# Substitutions in a minibinder against a Chryseobacterium DUF3768 protein

The target is a DUF3768 domain-containing protein from Chryseobacterium.

Target sequence: MISIDELNSMVHNKTSKENNLNLQVNSTSKNWYGKYSLSLNEDSEDWRDIHEIILEISKDSVTYKATGFQLYEFYKLEIKERKEAAIHLNFSKALDNTENQVFLEQTKDFGTITFDGSKYFWKCPYIDKSFTDGKKKTYILKKEAYK

Starting binder sequence: DRAALERILRQYRRDLDWLYRLQKRLRARGGDPNSERLLREIREYVEAQYDYFRSNPGFPDADVLERLARLRRAMRR

Predicted structure:
Amino acid sequence: MISIDELNSMVHNKTSKENNLNLQVNSTSKNWYGKYSLSLNEDSEDWRDIHEIILEISKDSVTYKATGFQLYEFYKLEIKERKEAAIHLNFSKALDNTENQVFLEQTKDFGTITFDGSKYFWKCPYIDKSFTDGKKKTYILKKEAYK
Amino acid sequence: DRAALERILRQYRRDLDWLYRLQKRLRARGGDPNSERLLREIREYVEAQYDYFRSNPGFPDADVLERLARLRRAMRR
């Protein structure tokens, strides 16, 4: 298997391989690095219910940011398990004193992201508790283009 | 209480920045009825907030007023 293909060490070289890095990664395992977004309640009658979630996976960290009216959560997550086409995430710590005790006391499980070759799906207990009244849903993540 | 005021102002600034990003996204979708309704309601909220703080000199701080003014200008285009 890949010996250095940890999320923390996915980068092989700095600049001379930036054009070919995506091809090499795609040949053996899923490259999870990137910025992922999810918008919730976009069809709501009240704009105050619209929330955005940004998940960023990099070699150094996994961060989760939820924003909305009267809502700001900024967490570091940890990878509990990585499989060929799935990654499981858990709460690690709150940043900027943004810990939401109400929901973190109910679950610290940030669930599993899967990739089916086309779309990223997220089953996330924390989001279910926080934003869907506990209804289990599968969320579709949008991986944002790098600049 | 000074710390409490600072926390309230930080959250309010975050709310204004969030609204700025939200209105940009809604405008980028183009004219579907839900986006237009949400934009109208956000515009009404922003105008009311601006009128309130404009009428109360010495509060809020200059950074909050700048964020409100920027958002108000963006919503009027």
């Amino acid at each position: 298997m890949i010996s250095i293909d940890e999320l923390n060490s996915m980068v092989h070289n700095k600049t001379s391989k930036e054009n070919n890095l995506n091809l090499q990664v795609n040949s053996t395992s899923k490259n999870w690095y990137g910025k992922y977004s999810l918008s919730l309640n976009e069809d709501s009658e009240d704009w105050r219910d619209i929330h955005e979630i940004i998940l960023e996976i990099s070699k150094d960290s996994v961060t989760y940011k939820a924003t909305g009216f009267q809502l700001y959560e900024f967490y570091k997550l940890e990878i509990k398990e990585r499989k060929e086409a799935a990654i499981h995430l858990n709460f690690s710590k709150a940043l900027d004193n943004t810990e939401n005790q109400v929901f973190l006391e109910q679950t610290k499980d940030f669930g599993t992201i899967t990739f089916d070759g086309s779309k990223y799906f997220w089953k996330c207990p924390y989001i279910d508790k926080s934003f869907t009244d506990g209804k289990k849903k599968t969320y579709i993540l949008k991986k944002e283009a790098y600049k | 209480d000074r710390a409490a005021l600072e926390r309230i102002l930080r959250q309010y600034r975050r709310d204004l920045d969030w609204l700025y990003r939200l209105q940009k996204r809604l405008r980028a979708r183009g004219g579907d009825p839900n986006s237009e309704r949400l934009l109208r309601e956000i515009r009404e909220y922003v105008e009311a907030q601006y009128d309130y703080f404009r009428s109360n000199p010495g509060f809020p701080d200059a950074d909050v007023l700048e964020r409100l003014a920027r958002l108000r200008r963006a919503m009027r285009r």

All structures and effects described here are computed, not measured by experiment.

## Variant 1

Problem: How do R14Q in binder helix 1 and N34Q in helix 2 affect the complex?

Solution: The predicted effect is positive, and this variant becomes the parent sequence. Q14 keeps the packing against target Y72. Q34 hydrogen-bonds to the backbone of target D43 and S44 instead of E42, and packs against D43. Its extra reach may suit this loop.

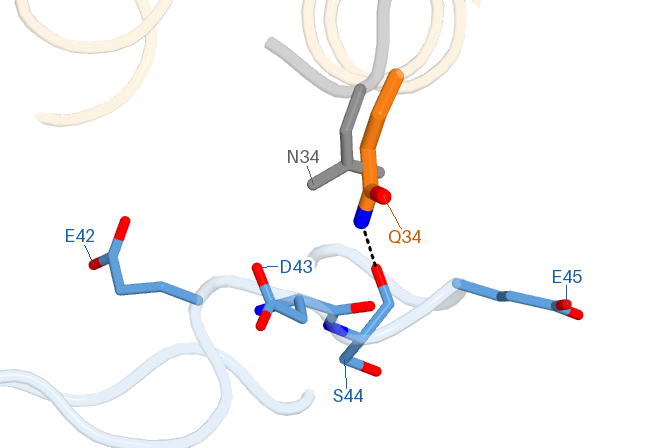
N34Q near target E42, D43, S44 and E45, with the old side chain gray, the new one orange and target residues blue. Dashes in these pictures mark polar contacts in a single prediction; the text goes by what most predictions agree on, which may be fewer bonds.

## Variant 2

Problem: What follows from R25T and R29Y in helix 1?

Solution: Predicted affinity falls sharply. R25 forms salt bridges with target E42 and E52, and R29 with E42, whereas neither replacement holds a steady contact. This acidic patch probably needs positive charge.

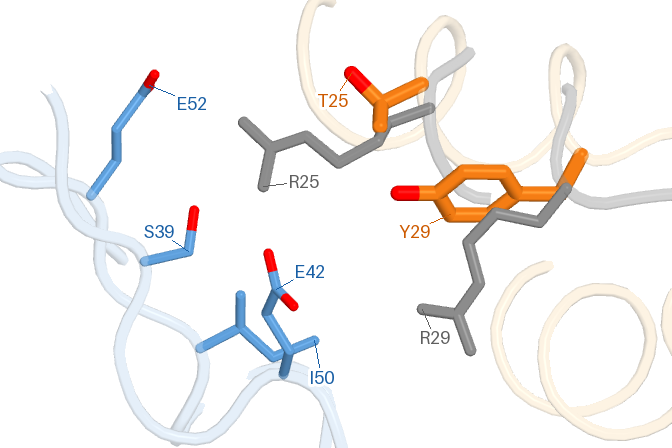
R25T and R29Y near target E42, I50 and E52.

## Variant 3

Problem: How does helix 1 respond to D15A with R29G?

Solution: The variant badly underperforms in silico, and no reliable binding arrangement emerges. Alanine cannot reproduce D15's hydrogen bond to the target Q70 backbone, nor glycine R29's salt bridge to target E42. Either loss could be responsible.

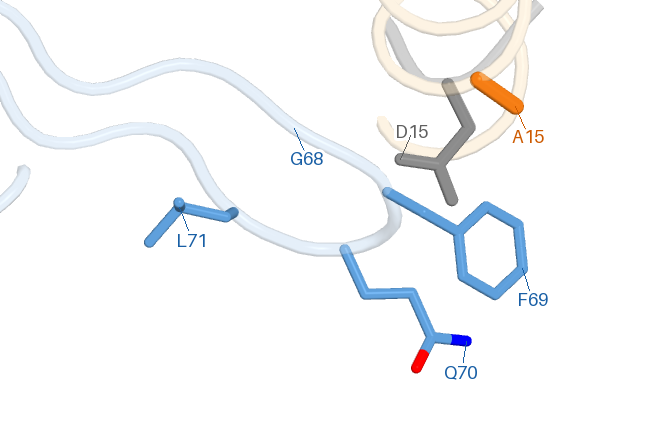
D15A near target F69 and Q70, overlaid on the parent's pose.

## Variant 4

Problem: What do R25Q and, in helix 2, Y45D do?

Solution: They are predicted to destabilize the complex severely, leaving the binder's placement uncertain. Glutamine lacks R25's charge, while aspartate puts a carboxylate where Y45 packs against target W47 and F69, probably a poor match for those rings.

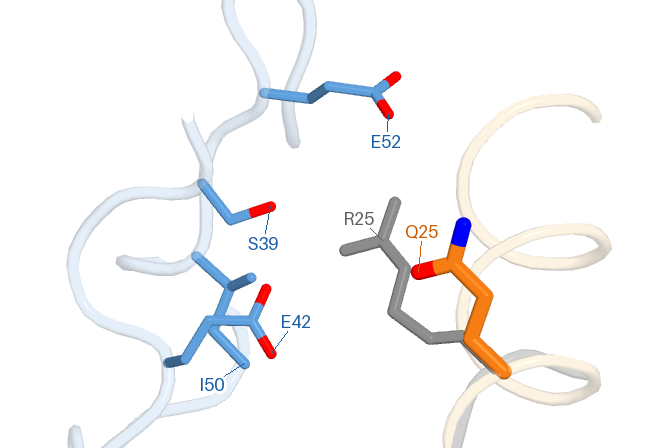
R25Q near target E42 and E52, overlaid on the parent's pose.

## Variant 5

Problem: What happens with W18I in helix 1 and L38Y in helix 2?

Solution: Predicted affinity falls. W18 covers target I50, H51, E52, T67, G68 and F69, but I18 makes no lasting contact. The binder shifts, and Y38 extends beyond target W47 to part of that surface, apparently without compensating.

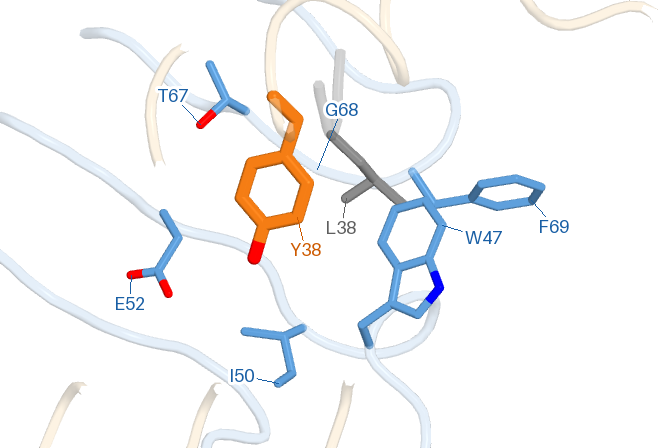
L38Y near target W47, E52, T67 and G68, with the old binder overlaid on the new pose.

## Variant 6

Problem: How does Q34N fare with A62R in helix 3?

Solution: The predicted effect is negative. N34 returns to the target E42 backbone, giving up D43 and S44. Position 62 has no steady target contact in either form, which suggests, without proving it, that glutamine is preferred at 34.

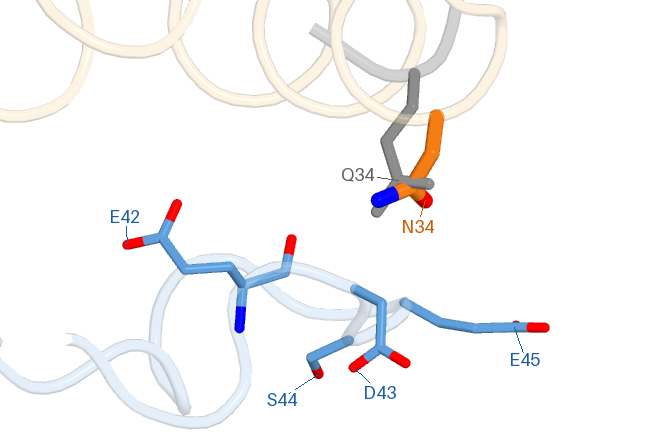
Q34N near target E42, D43 and S44.

## Variant 7

Problem: What results from Q11N and L19Q in helix 1?

Solution: The variant underperforms in silico. Position 11 moves its packing from target Q70 to Y72. Q19 still meets target W47, but a polar amide may suit that ring less well than leucine does.

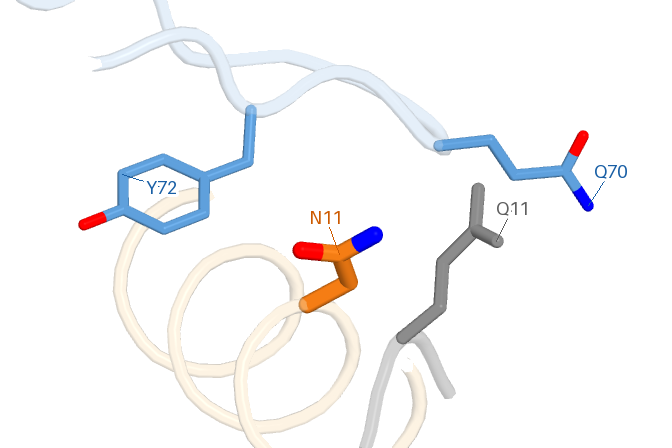
Q11N near target Q70 and Y72.

## Variant 8

Problem: What is the effect of D15A with Y45A?

Solution: Predicted affinity falls steeply. Neither alanine keeps a steady contact, so the hydrogen bond to target Q70 and the tyrosine's packing on target W47 and F69 disappear. The binder shifts, and its W18 loses target I50, H51 and E52.

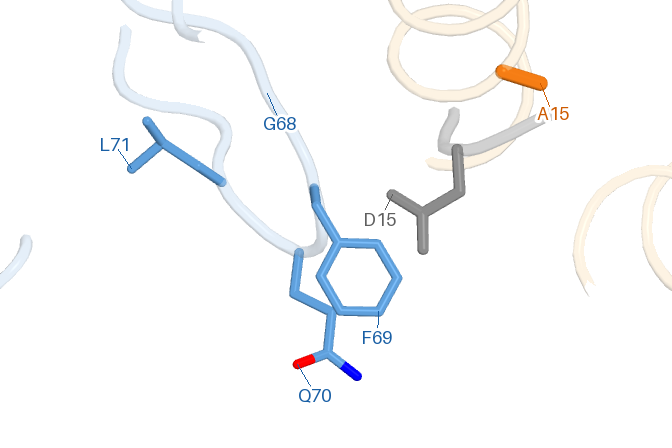
D15A near target G68, F69 and Q70.

## Variant 9

Problem: How do D15E and, in helix 2, R54E compare with the parent sequence?

Solution: They outperform it in silico and are carried forward. E15 preserves the packing on target F69 and the hydrogen bond to the Q70 backbone. Binder R10 gains a salt bridge with target D96, and binder R7 a hydrogen bond to the target N97 backbone. Position 54 makes no steady contact, though lower positive charge could also contribute.

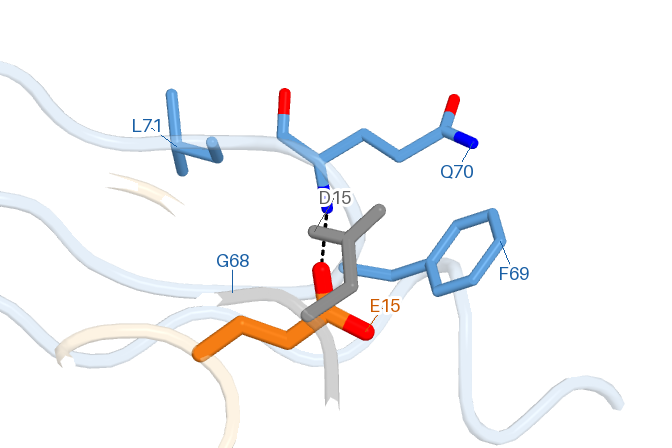
D15E near target F69 and Q70.

## Variant 10

Problem: What do R21Q in helix 1 and E41D in helix 2 do?

Solution: Predicted affinity is essentially unchanged, so the parent sequence stays. Q21 loses arginine's salt bridge with target E52, while D41 only grazes target W47. New packing by binder L38 on target E45 and D46 may offset the loss.

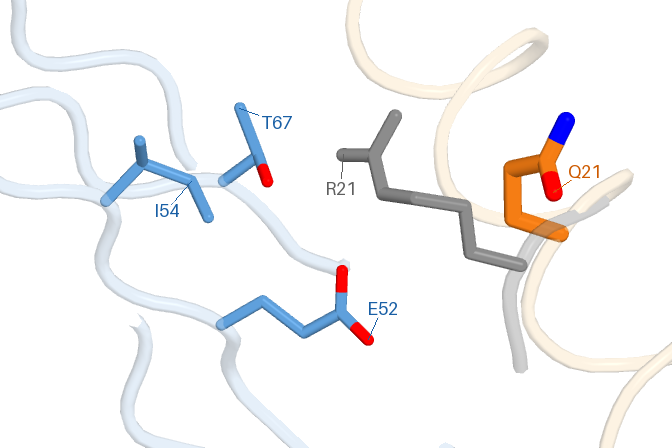
R21Q near target E52 and T67.

## Variant 11

Problem: How does helix 2 respond to E41I with I42M?

Solution: The predicted effect is strongly negative, with no dependable placement of the binder. In the parent sequence, E41 is peripheral and I42 packs against target W47. Isoleucine's branched shape may matter at 42, but the contacts do not establish this.

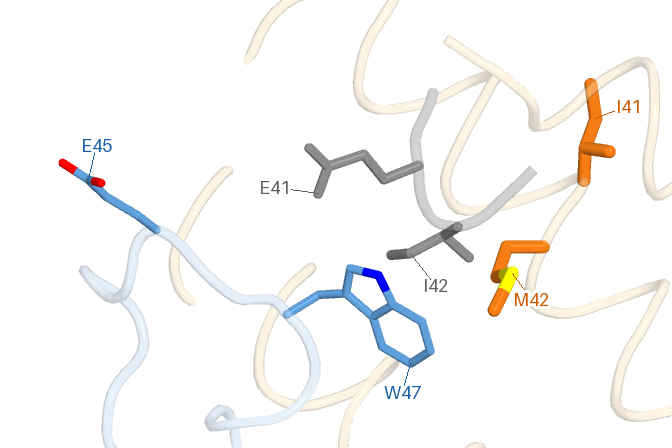
E41I and I42M near target E45 and W47, overlaid on the parent's pose.

## Variant 12

Problem: What follows from Q11L and W18V?

Solution: The pair is predicted to destabilize the complex greatly. L11 extends its packing from target Y72 to Q70 and L71, but V18 loses tryptophan's contacts with target W47, I50 and F69. As with isoleucine, a smaller aliphatic group seems insufficient at 18.

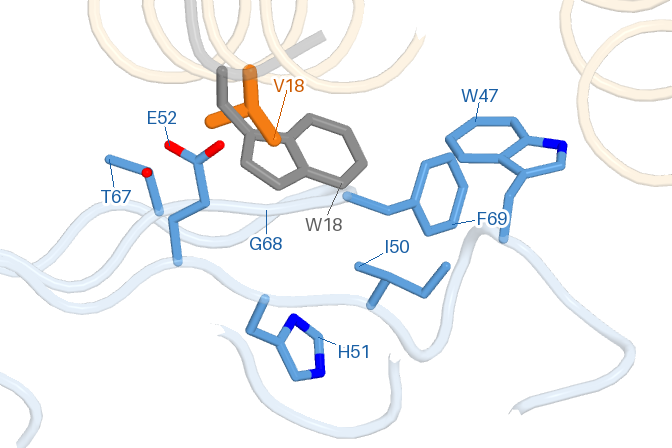
W18V near target W47, I50, E52, T67 and F69.

## Variant 13

Problem: What happens with R21Y and I42L?

Solution: Predicted affinity falls markedly, and the binding arrangement becomes uncertain. Since variant 10 tolerates losing R21's salt bridge to target E52, tyrosine's bulk or the altered shape beside target W47 seems a likelier cause.

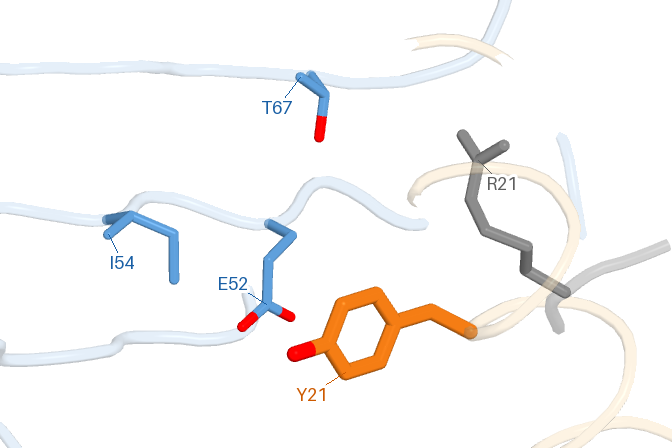
R21Y near target E52 and T67.

## Variant 14

Problem: How do R29N and L38N fare?

Solution: The variant underperforms by a wide margin in silico. N29 loses the salt bridge to target E42, consistent with the other replacements of R29. N38 packs against target W47, which L38 only brushes, but brings a polar group to an aromatic surface.

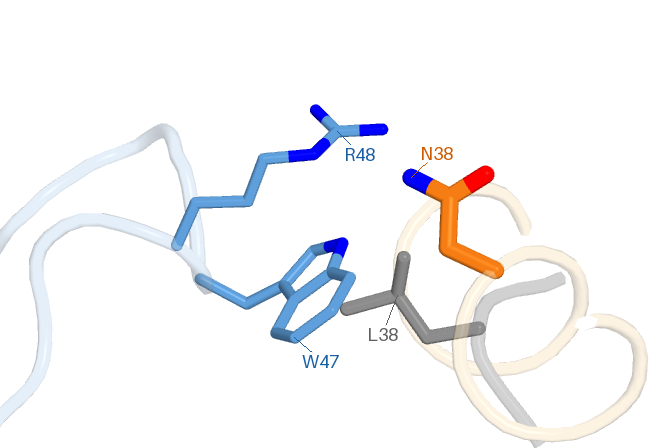
L38N near target W47 and R48, with the old binder overlaid on the new pose.

## Variant 15

Problem: What is the effect of Q14Y with L38Y?

Solution: The predicted effect is strongly negative. Y14 adds packing on target K65, T67 and F74 and a hydrogen bond to D96, while Y38 meets target W47 and F69. However, binder E15 loses target F69 and binder W18 loses target I50. The new rings may displace more useful contacts.

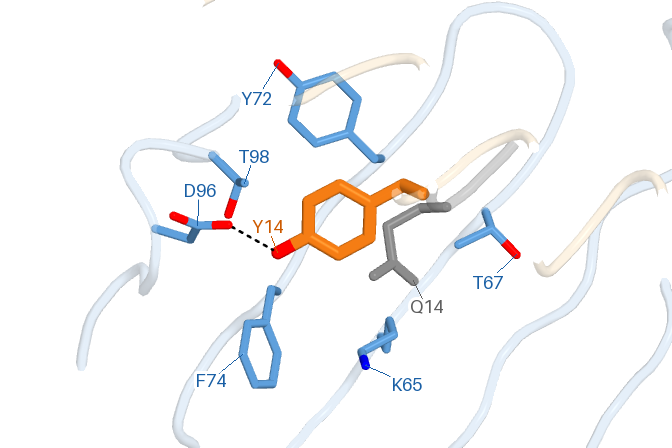
Q14Y near target K65, T67, Y72, F74 and D96.

## Variant 16

Problem: What results from L19A and L38V?

Solution: These substitutions are predicted to destabilize the complex. A19 no longer reaches target W47, although V38 packs against it. Together with variant 7, this suggests that position 19 needs a sizeable nonpolar side chain.

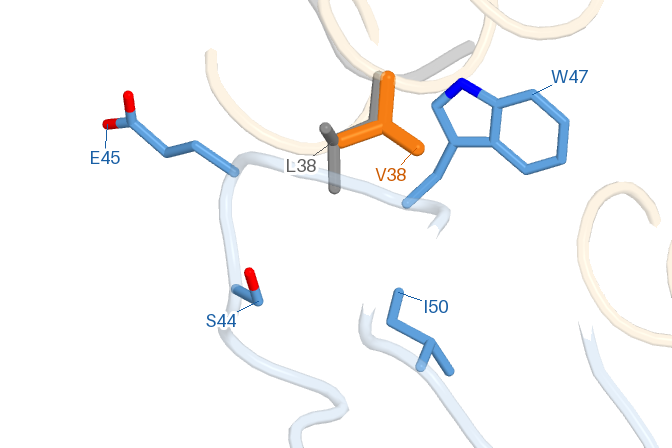
L38V near target S44, E45 and W47.

## Variant 17

Problem: How does W18F fare with E41D?

Solution: Predicted affinity rises, giving a new parent sequence. F18 keeps target W47, I50, T67 and G68, and exchanges F69 for H51 and E52. Binder R21 gains a hydrogen bond to target T67. D41 remains peripheral, so the more compact ring is the likelier source of the gain, though it is not tested alone.

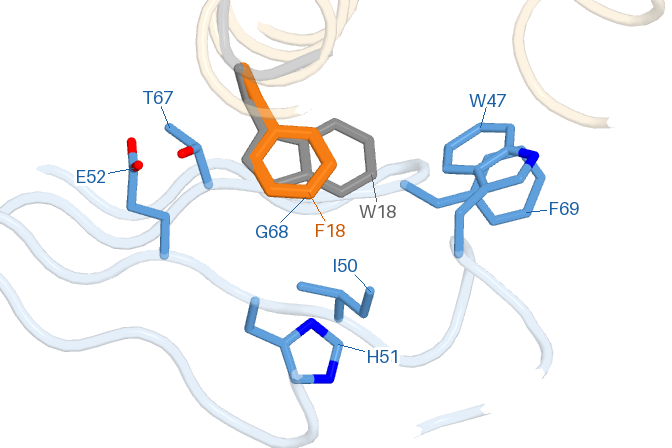
W18F near target W47, I50, H51, E52, T67 and G68.

## Variant 18

Problem: What do R7E in helix 1 and R37M in helix 2 do?

Solution: The predicted effect is about neutral, and the parent sequence stays. E7 hydrogen-bonds to target N97, which R7 only skims. M37 replaces a salt bridge to target E45 with packing. The gain and loss may cancel.

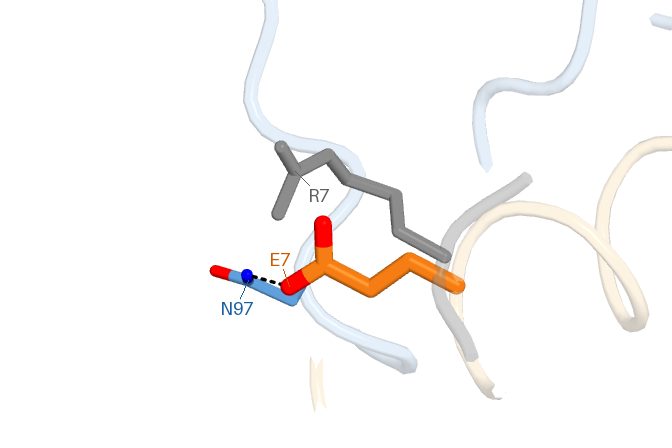
R7E near target N97.

## What the predictions favor

Variant 17 is the best design overall. It carries R14Q, D15E, W18F, N34Q, E41D and R54E, and far outperforms the starting binder in silico, with a confidently predicted interface.

Final binder sequence: DRAALERILRQYRQELDFLYRLQKRLRARGGDPQSERLLRDIREYVEAQYDYFESNPGFPDADVLERLARLRRAMRR

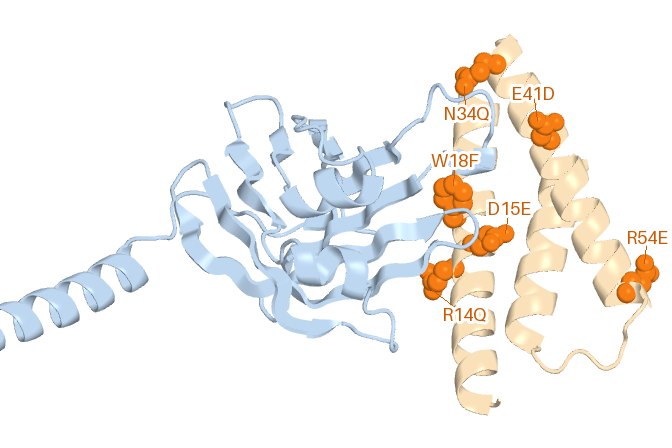
The final complex, with the target pale blue, the binder pale orange and side chains that differ from the start as orange spheres.

Because substitutions come in pairs, preferences at single positions are inferences. The predictions favor an aromatic ring at binder position 18, with phenylalanine in the best design, against target I50, T67 and G68. Around target W47, they favor leucine at binder positions 19 and 38, isoleucine at 42 and tyrosine at 45.

Among polar contacts, they favor binder R25 and R29 facing the acidic patch of target E42 and E52, binder E15 accepting a hydrogen bond from the target Q70 backbone, and binder Q34 reaching the backbone of target E42 to S44. Binder Q11 and Q14 cover target Y72, while positions 7, 21, 37 and 41 appear to tolerate some replacements.

The predictions argue against removing the charge at binder position 25 or 29, placing aliphatic residues at 18, or cutting 15, 19 or 45 back to alanine. They also disfavor the tested replacements at 38 and 42, and tyrosine at 14 or 21, even where a larger side chain touches more of the target.